# Recognition of a DUF3859 Domain by a Helical Minibinder

The target was a DUF3859 domain-containing protein from an uncultured Tateyamaria species: MGLRAAMALVLCGSAAQAQSAPDIAAPLFYLTHGINCVPKAGKVVTGQDTVDGEIIQYESKGLPILIQTTRVPAKVGISMMTAFGVHPDTPPGVLTATVTHPPMGAQNTTHQTWQIDIKGGDQKAMGYLLEDTFEEVTGPWVFTLHLEGAAVMRSVFSLVPPDDAPEVMDRCFPDVVPGS

The starting binder had 94 residues: EALPEDEREEALVEQFLGELSPEDKREFYDVLNSNLSQAEKARRIFAIMRRAGVDSASSEEKKAMAKAVVARYLPALLDEIDFDKPLGEIDLDD

Here is the predicted structure of the unmutated complex.
């Protein structure tokens, strides 16, 4: 491994790719990341403008992270999220949130974008709740936040078959009789 | 008699922040916003807490406050910290 390879390895050696904490930059700061199981409170999937997409983002402020992992079983009812704080001196602003994922649904959608309002002192989470079986696509799900065009967060989750994440499945679906 | 756990933790964090000098409060958030590792952020935040008289080994009240601050601002480290040790002696991996 030479000095020229070290430059390429420094990029790969940033190692933020799959196994480390998300990359987060000022004025945001990392809090935690992981998965949460959908609360038992009745939620109705109501697609106003996105009925065929059925993509409804919950604000998860205050919801606990049940398991700190980027390894997510591709199973309806699981949410994945990254929680971040905003430096108290930050003027009010708007984050552009994007999730990129493998093709899903009839339209082969690969990315979705929305806006998140922030102000100094906020603590918020960015994530995705799997609500329908067409969203159970395995592969990398990449979450990004931009503030005034500058990237301020990148977070990567790996969706896997449920059999490859038994700890999460056991924690989130304890009523399932073990198949063994 | 005891508040629900989440309300008690929030009250402890508010108490801690309210006891910081303006300079220590600025330093606290500057550390959070830095490019330091989570472990290094924790070590620096622990130093701020100790200057404010919060040391987890001193009393159950001080231990609860330290846990609440970590749960609020460094939750990813919560399971890696032995709050029975003095804050200055907690060993964290970088």
């Amino acid at each position: 491994m030479g000095l020229r390879a070290a430059m390429a390895l420094v990029l790969c050696g940033s190692a933020a790719q799959a196994q480390s904490a998300p990359d987060i930059a000022a004025p945001l700061f990392y809090l935690t990341h992981g998965i949460n199981c959908v609360p038992k409170a009745g939620k109705v999937v109501t697609g106003q403008d996105t009925v065929d997409g059925e993509i409804i983002q919950y604000e998860s402020k205050g919801l606990p992270i049940l398991i700190q992992t980027t390894r997510v079983p591709a199973k309806v009812g699981i949410s994945m999220m990254t929680a971040f704080g905003v430096h108290p001196d930050t003027p009010p602003g708007v984050l552009t949130a994007t999730v990129t994922h493998p093709p899903m649904g009839a339209q082969n959608t690969t990315h979705q974008t929305w806006q998140i309002d922030i102000k100094g002192g906020d603590q918020k989470a960015m994530g995705y709740l799997l609500e329908d079986t067409f969203e159970e696509v395995t592969g990398p799900w990449v979450f990004t936040l931009h503030l005034e065009g500058a990237a301020v967060m990148r977070s990567v989750f790996s969706l896997v078959p449920p059999d490859d994440a038994p700890e999460v499945m056991d924690r989130c679906f304890p009523d399932v009789v073990p198949g063994s | 008699e005891a508040l629900p756990e989440d309300e008690r933790e929030e009250a402890l964090v508010e108490q801690f922040l309210g006891e910081l000098s303006p300079e220590d409060k600025r330093e606290f958030y500057d550390v959070l916003n830095s490019n330091l590792s989570q472990a290094e952020k924790a070590r620096r935040i622990f130093a701020i807490m100790r200057r404010a008289g919060v040391d987890s080994a001193s009393s159950e009240e001080k231990k609860a406050m330290a846990k609440a601050v970590v749960a609020r601002y460094l939750p990813a480290l919560l399971d890696e910290i032995d709050f029975d040790k003095p804050l200055g002696e907690i060993d964290l991996d970088d």

The site centred on a target strand running from Leu28 to Thr32, together with loop residues His87 and Pro88 and strand residue Gln123. Binder helix 2 lay against target Phe29 and the loop, helix 3 met Tyr30, helix 4 reached Phe29 and Gln123, and helix 5 covered Tyr30 through Thr32. All structures and binding changes described here were computed, not measured.

## Helices 2, 4 and 5 along the strand and loop

The first trial paired Arg72Tyr with Ala76Ile, a probable impairment of predicted binding. Binder Arg72 had hydrogen-bonded to and rested against target Gln123, while binder Ala76 had touched target Tyr30. The variant could not be placed reliably on the target, and the effects of the two substitutions could not be separated. The starting design remained the parent sequence, the best so far and the basis for the next trial.

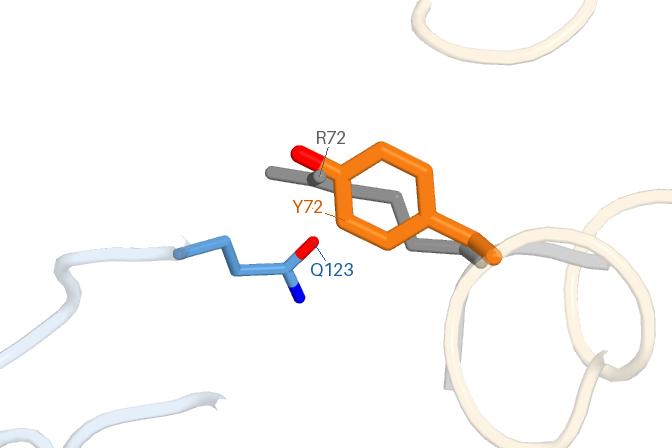
Arg72Tyr is overlaid on the parent pose near target Gln123, with the old side chain gray, the new one orange and the target blue. The close-ups each come from a single predicted structure, whose polar contacts are dashed; the text goes by what most predictions agree on, which may be fewer bonds.

Carrying Asp30Gly, the binder was predicted to attach less firmly. Binder Asp30 had only grazed target His87, yet the variant found no dependable binding mode. Glycine's flexibility may have destabilized helix 2, and the substitution was dropped.

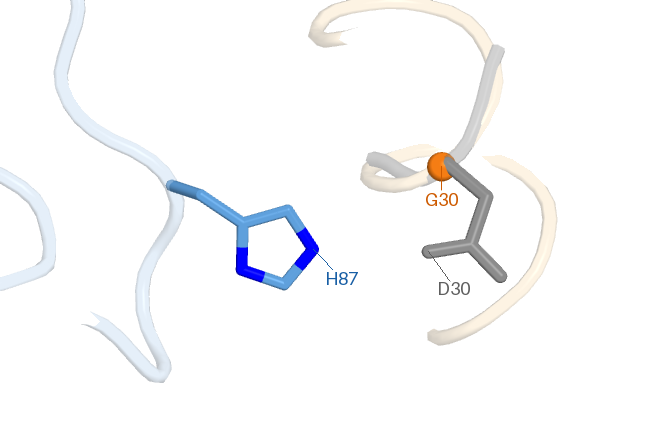
Asp30Gly is overlaid on the parent pose near target His87.

With Tyr29Phe and Ala76Asn together, modelled engagement of the target intensified greatly. Binder Phe29 kept the tyrosine's contacts with target His87 and Pro88 and also met the target's own Phe29. Binder Asn76 replaced alanine's simple packing with hydrogen bonds to target Tyr30, Thr32 and Gln68, and lay against Thr32. A less polar ring plausibly suited the aromatic patch, and an amide the polar one, although neither substitution was tested alone. Both entered the parent sequence.

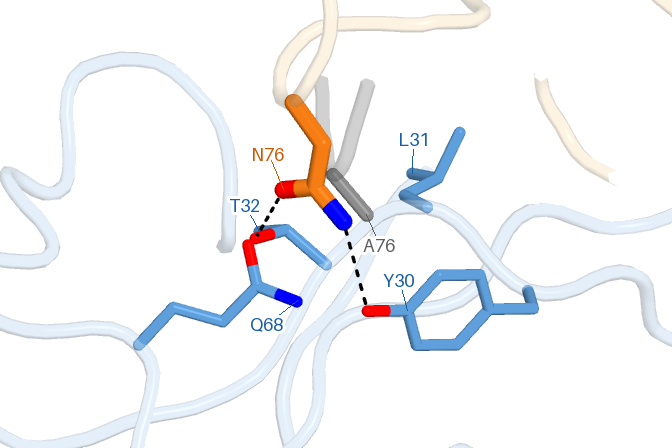
Ala76Asn is shown with target Tyr30, Leu31, Thr32 and Gln68.

Compared with this parent sequence, the binder carrying Asn76Asp and Asp79Ala showed a large loss of predicted affinity and was discarded. No reliable complex emerged. Aspartate resembles asparagine in shape but is charged and cannot donate side-chain hydrogen bonds, which may have disrupted the network around target Thr32. Binder Asp79 had made no stable target contact, but its replacement could also have contributed.

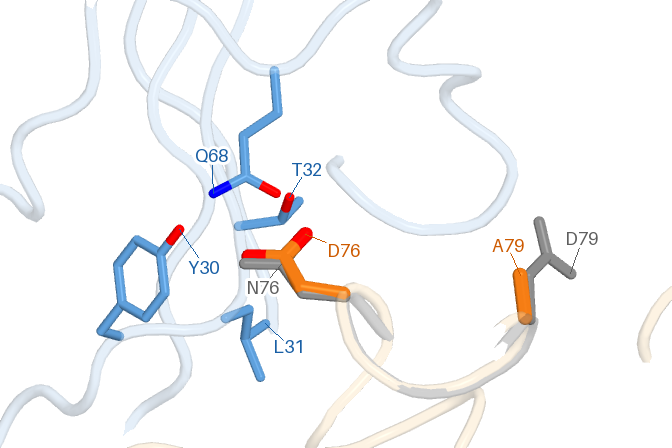
Asn76Asp and Asp79Ala are overlaid on the parent pose near target Tyr30, Leu31, Thr32 and Gln68.

## Helix 2 at the start of the strand

Asn33Met was evaluated next and greatly helped predicted binding. Binder Asn33 had touched target Ala26 and Phe29 and hydrogen-bonded to the Leu28 backbone. Methionine gave up that bond and spread across target Ala26, Pro27, Phe29 and His87. Elsewhere, binder Phe29 left target His87, and the backbone of binder Arg72 lost a hydrogen bond to target Gln123. Broader packing by a flexible, nonpolar side chain apparently outweighed these losses, and Met33 joined the parent sequence.

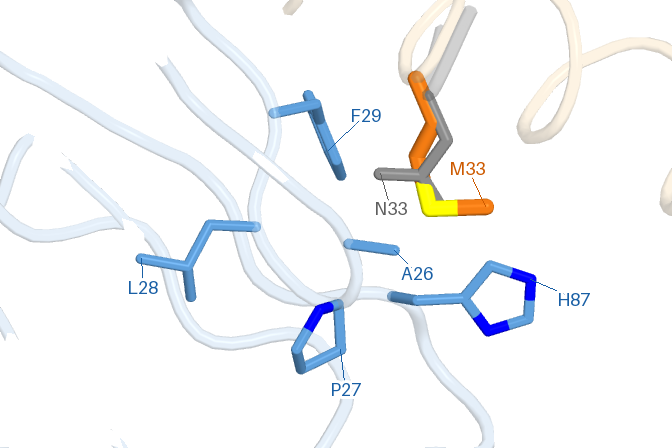
Asn33Met is shown with target Ala26 through Phe29 and His87.

Glu10Leu with Met33Ser was a probable impairment of modelled binding, and neither was kept. In helix 1, binder Leu10 lost glutamate's faint contact with target Lys61, while binder Ser33 merely brushed the surface that methionine had covered. The His87 and Gln123 contacts lost in the preceding trial returned without compensating. Reduced packing at position 33 seemed the likelier cause, though the pairing left this open.

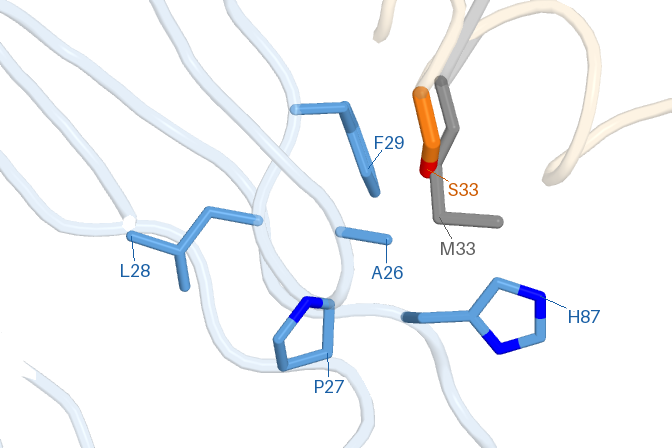
Met33Ser is shown with target Ala26 through Phe29 and His87.

## Around the target's Phe29 and Tyr30

Carrying Tyr73His and Ile90Leu, the binder was expected to attach far less firmly, and the pair was set aside. In helix 4, His73 still lay against target Phe29, as tyrosine had. Binder loop position 90 made no lasting target contact before or after, and binder Arg72 regained its backbone bond to target Gln123. The contacts did not explain the loss.

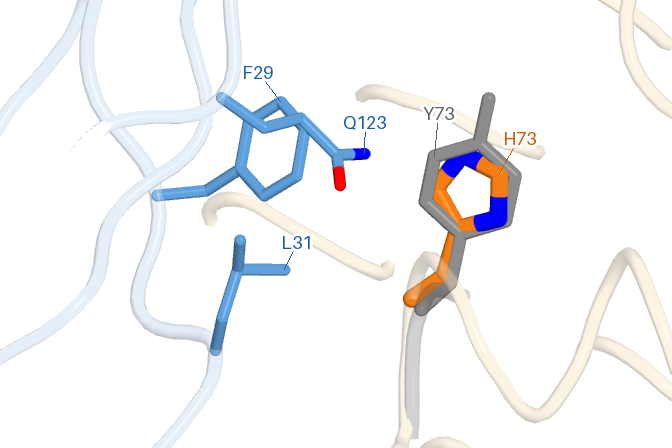
Tyr73His is shown with target Phe29, Leu31 and Gln123.

Predicted engagement by the binder's Phe29Ala variant waned sharply, leaving no well-defined complex. A methyl group presumably could not span target Phe29 and Pro88 as the ring had. The parent sequence kept its phenylalanine.

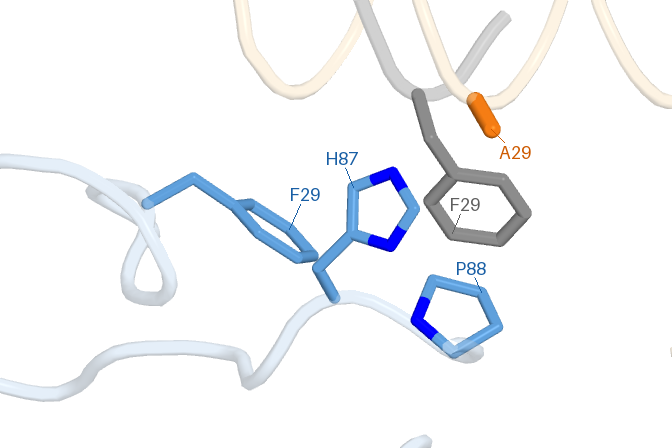
Binder Phe29Ala is shown with target Phe29, His87 and Pro88.

Relative to the parent sequence, the binder carrying Phe29His showed a loss of computed affinity and was not retained. His29 still met target Pro88 but no longer target Phe29, and the returning backbone bond from binder Arg72 to target Gln123 did not make up the difference. Like the original tyrosine, histidine reached the loop without engaging the target's phenyl ring, suggesting that this position favored a fully nonpolar aromatic side chain.

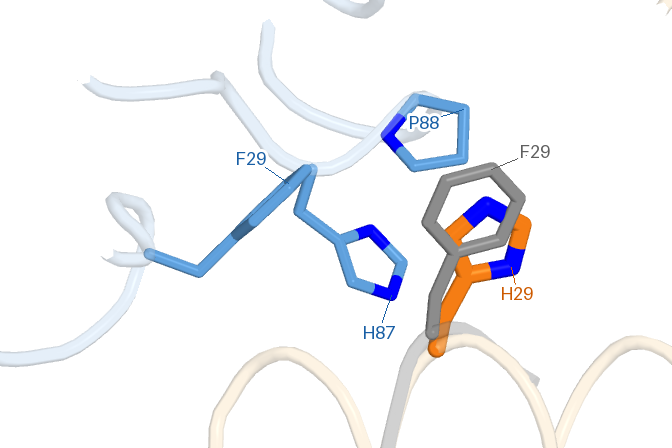
Binder Phe29His is shown with target Phe29, His87 and Pro88.

The next trial evaluated Gln38Asn in helix 3, which hurt predicted binding. Binder Gln38 had rested against target Tyr30, whereas asparagine, one methylene shorter, scarcely reached it. Since the amide was conserved, length appeared to matter. Gln38 stayed.

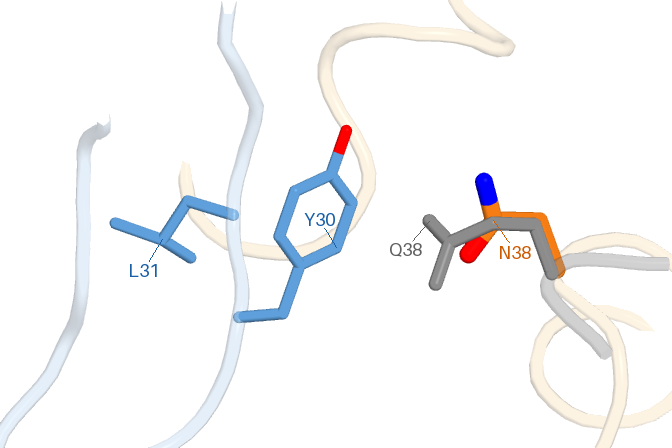
Gln38Asn is shown with target Tyr30 and Leu31.

Leu32Thr registered as a large impairment of predicted binding and was rejected. Binder Leu32, in helix 2, had pressed against target Phe29, and the variant had no trustworthy placement. Threonine is shorter, more polar and branched near the backbone, so it may have weakened both the hydrophobic contact and the helix.

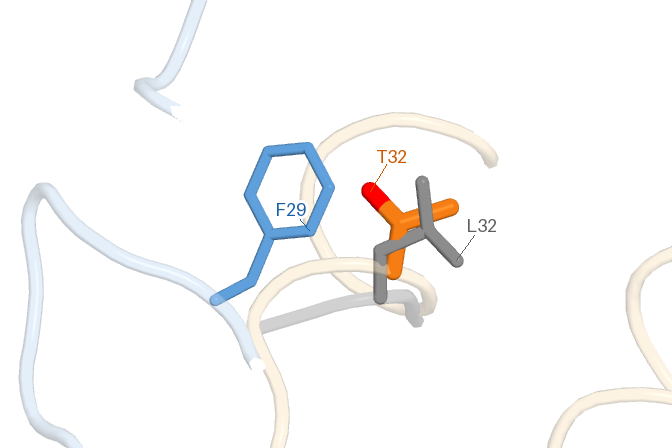
Leu32Thr is overlaid on the parent pose near target Phe29.

## Helix 1 at the rim

Carrying Glu10Asn, the binder was predicted to attach with about equal firmness, and the parent sequence stood. The glancing contact with target Lys61 disappeared, suggesting that these opposite charges had contributed little. This tolerance also fitted the idea that Ser33 had driven the earlier loss with Glu10Leu and Met33Ser.

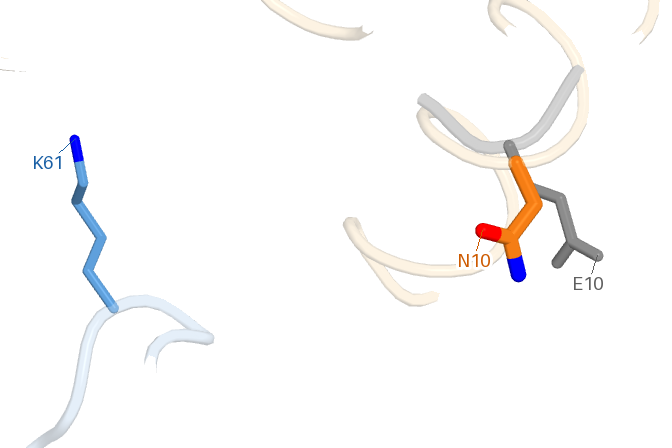
Glu10Asn is shown with target Lys61.

## The two ends of the strand

With Met33Gln and Tyr73Gln, modelled engagement waned greatly, and no convincing complex formed. Both original binder residues had bordered target Phe29, with Met33 also covering target Ala26, Pro27 and His87. Polar amides probably suited this largely nonpolar surface poorly, although each one's share of the loss was unknown. Neither was carried forward.

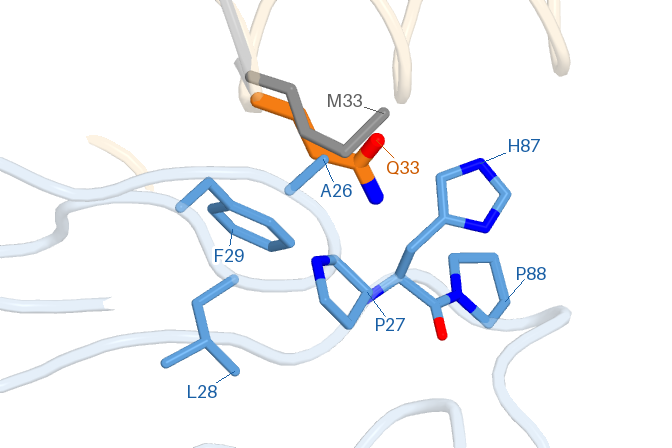
Met33Gln is overlaid on the parent pose near target Ala26 through Phe29, His87 and Pro88.

Against the parent sequence, the binder carrying Pro75Ser showed a loss of predicted affinity. In helix 5, proline had sat against target Leu31 and Thr32; serine instead hydrogen-bonded to Thr32 and the Leu31 backbone. Other contacts shifted too. Binder Arg26 gained a salt bridge with target Asp89, binder Asp30 a hydrogen bond to target His87, and binder Tyr73 a contact with target Leu31. However, binder Met33, Gln38 and Arg72 lost their packing against target Phe29, Tyr30 and Gln123, respectively. The new, mostly polar interactions apparently did not repay that packing, and Pro75 remained.

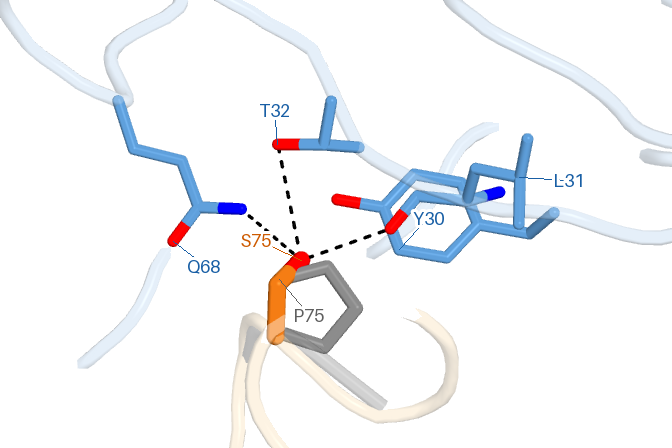
Pro75Ser is shown near target Tyr30, Leu31, Thr32 and Gln68, with the parent binder overlaid on the variant's pose.

Leu32Tyr and Met33Leu were evaluated together and severely hurt predicted binding, so neither was adopted. The original side chains had both touched target Phe29, and the variant could not be positioned with confidence. A bulky tyrosine may have crowded that ring, or branched leucine may have lacked methionine's reach.

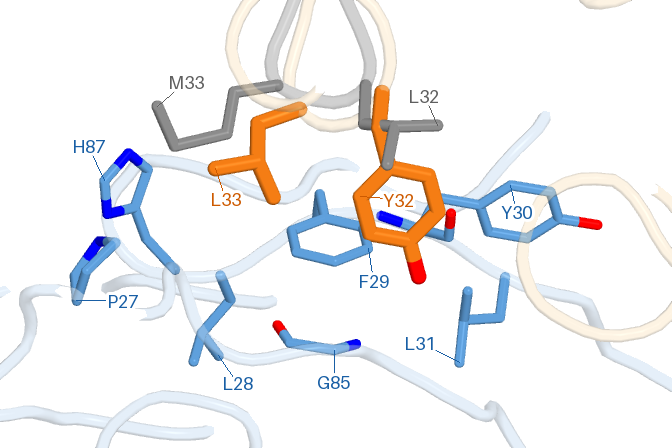
Leu32Tyr and Met33Leu are overlaid on the parent pose near target Pro27 through Leu31, Gly85 and His87.

Met33Gly was a probable impairment of computed binding and was not kept. Of methionine's contacts with target Ala26, Pro27, Phe29 and His87, only a faint touch on Phe29 survived. As with serine, the residue seemed too small to cover the patch, and glycine may also have loosened the helix.

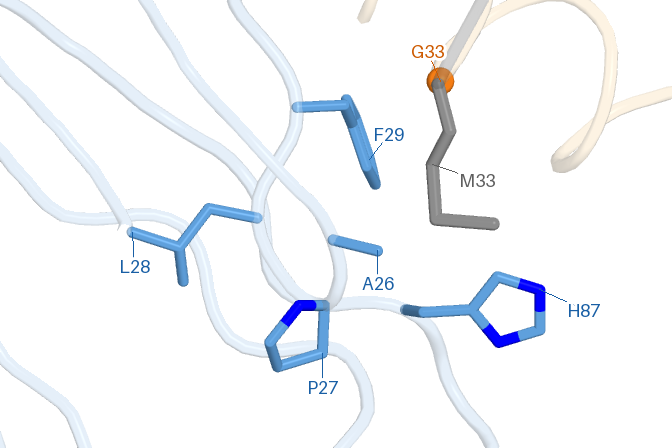
Met33Gly is shown with target Ala26 through Phe29 and His87.

## The interface as a whole

The best design carried Tyr29Phe, Asn33Met and Ala76Asn. Its interface was modelled with confidence, and its predicted binding far exceeded that of the starting design.

Its sequence was: EALPEDEREEALVEQFLGELSPEDKREFFDVLMSNLSQAEKARRIFAIMRRAGVDSASSEEKKAMAKAVVARYLPNLLDEIDFDKPLGEIDLDD

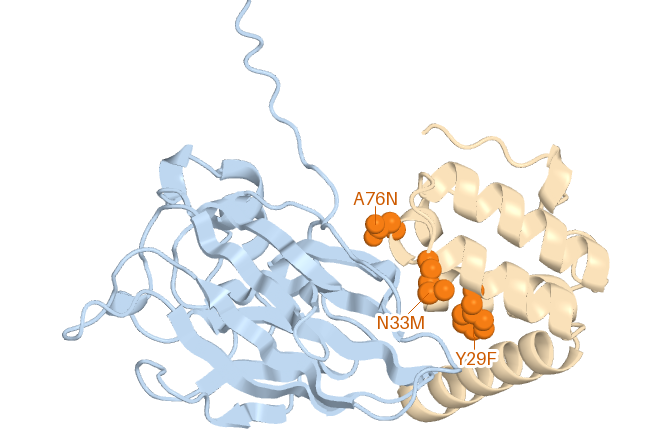
The final complex is shown with the target pale blue, the binder pale orange and the side chains that differ from the start as orange spheres.

The predictions favored a hydrophobic cluster around target Phe29. On the binder, this meant a nonpolar ring at position 29 that also reached target Pro88, leucine at 32, and a long, flexible methionine at 33 extending to target Ala26, Pro27 and His87. Binder Tyr73 completed the cluster and Arg72 lay against target Gln123, though neither was varied alone. Farther along the strand, the favored binder residues were Gln38, long enough to meet target Tyr30; Pro75, seated on target Leu31 and Thr32; and, on the evidence of paired substitutions, a neutral amide at 76 bonding to target Tyr30, Thr32 and Gln68. Binder position 10 tolerated asparagine.

The predictions disfavored small or polar residues in the cluster, glycine in helix 2, a shorter side chain at 38 and probably a negative charge at 76. They also disfavored gaining hydrogen bonds at the expense of packing along the strand.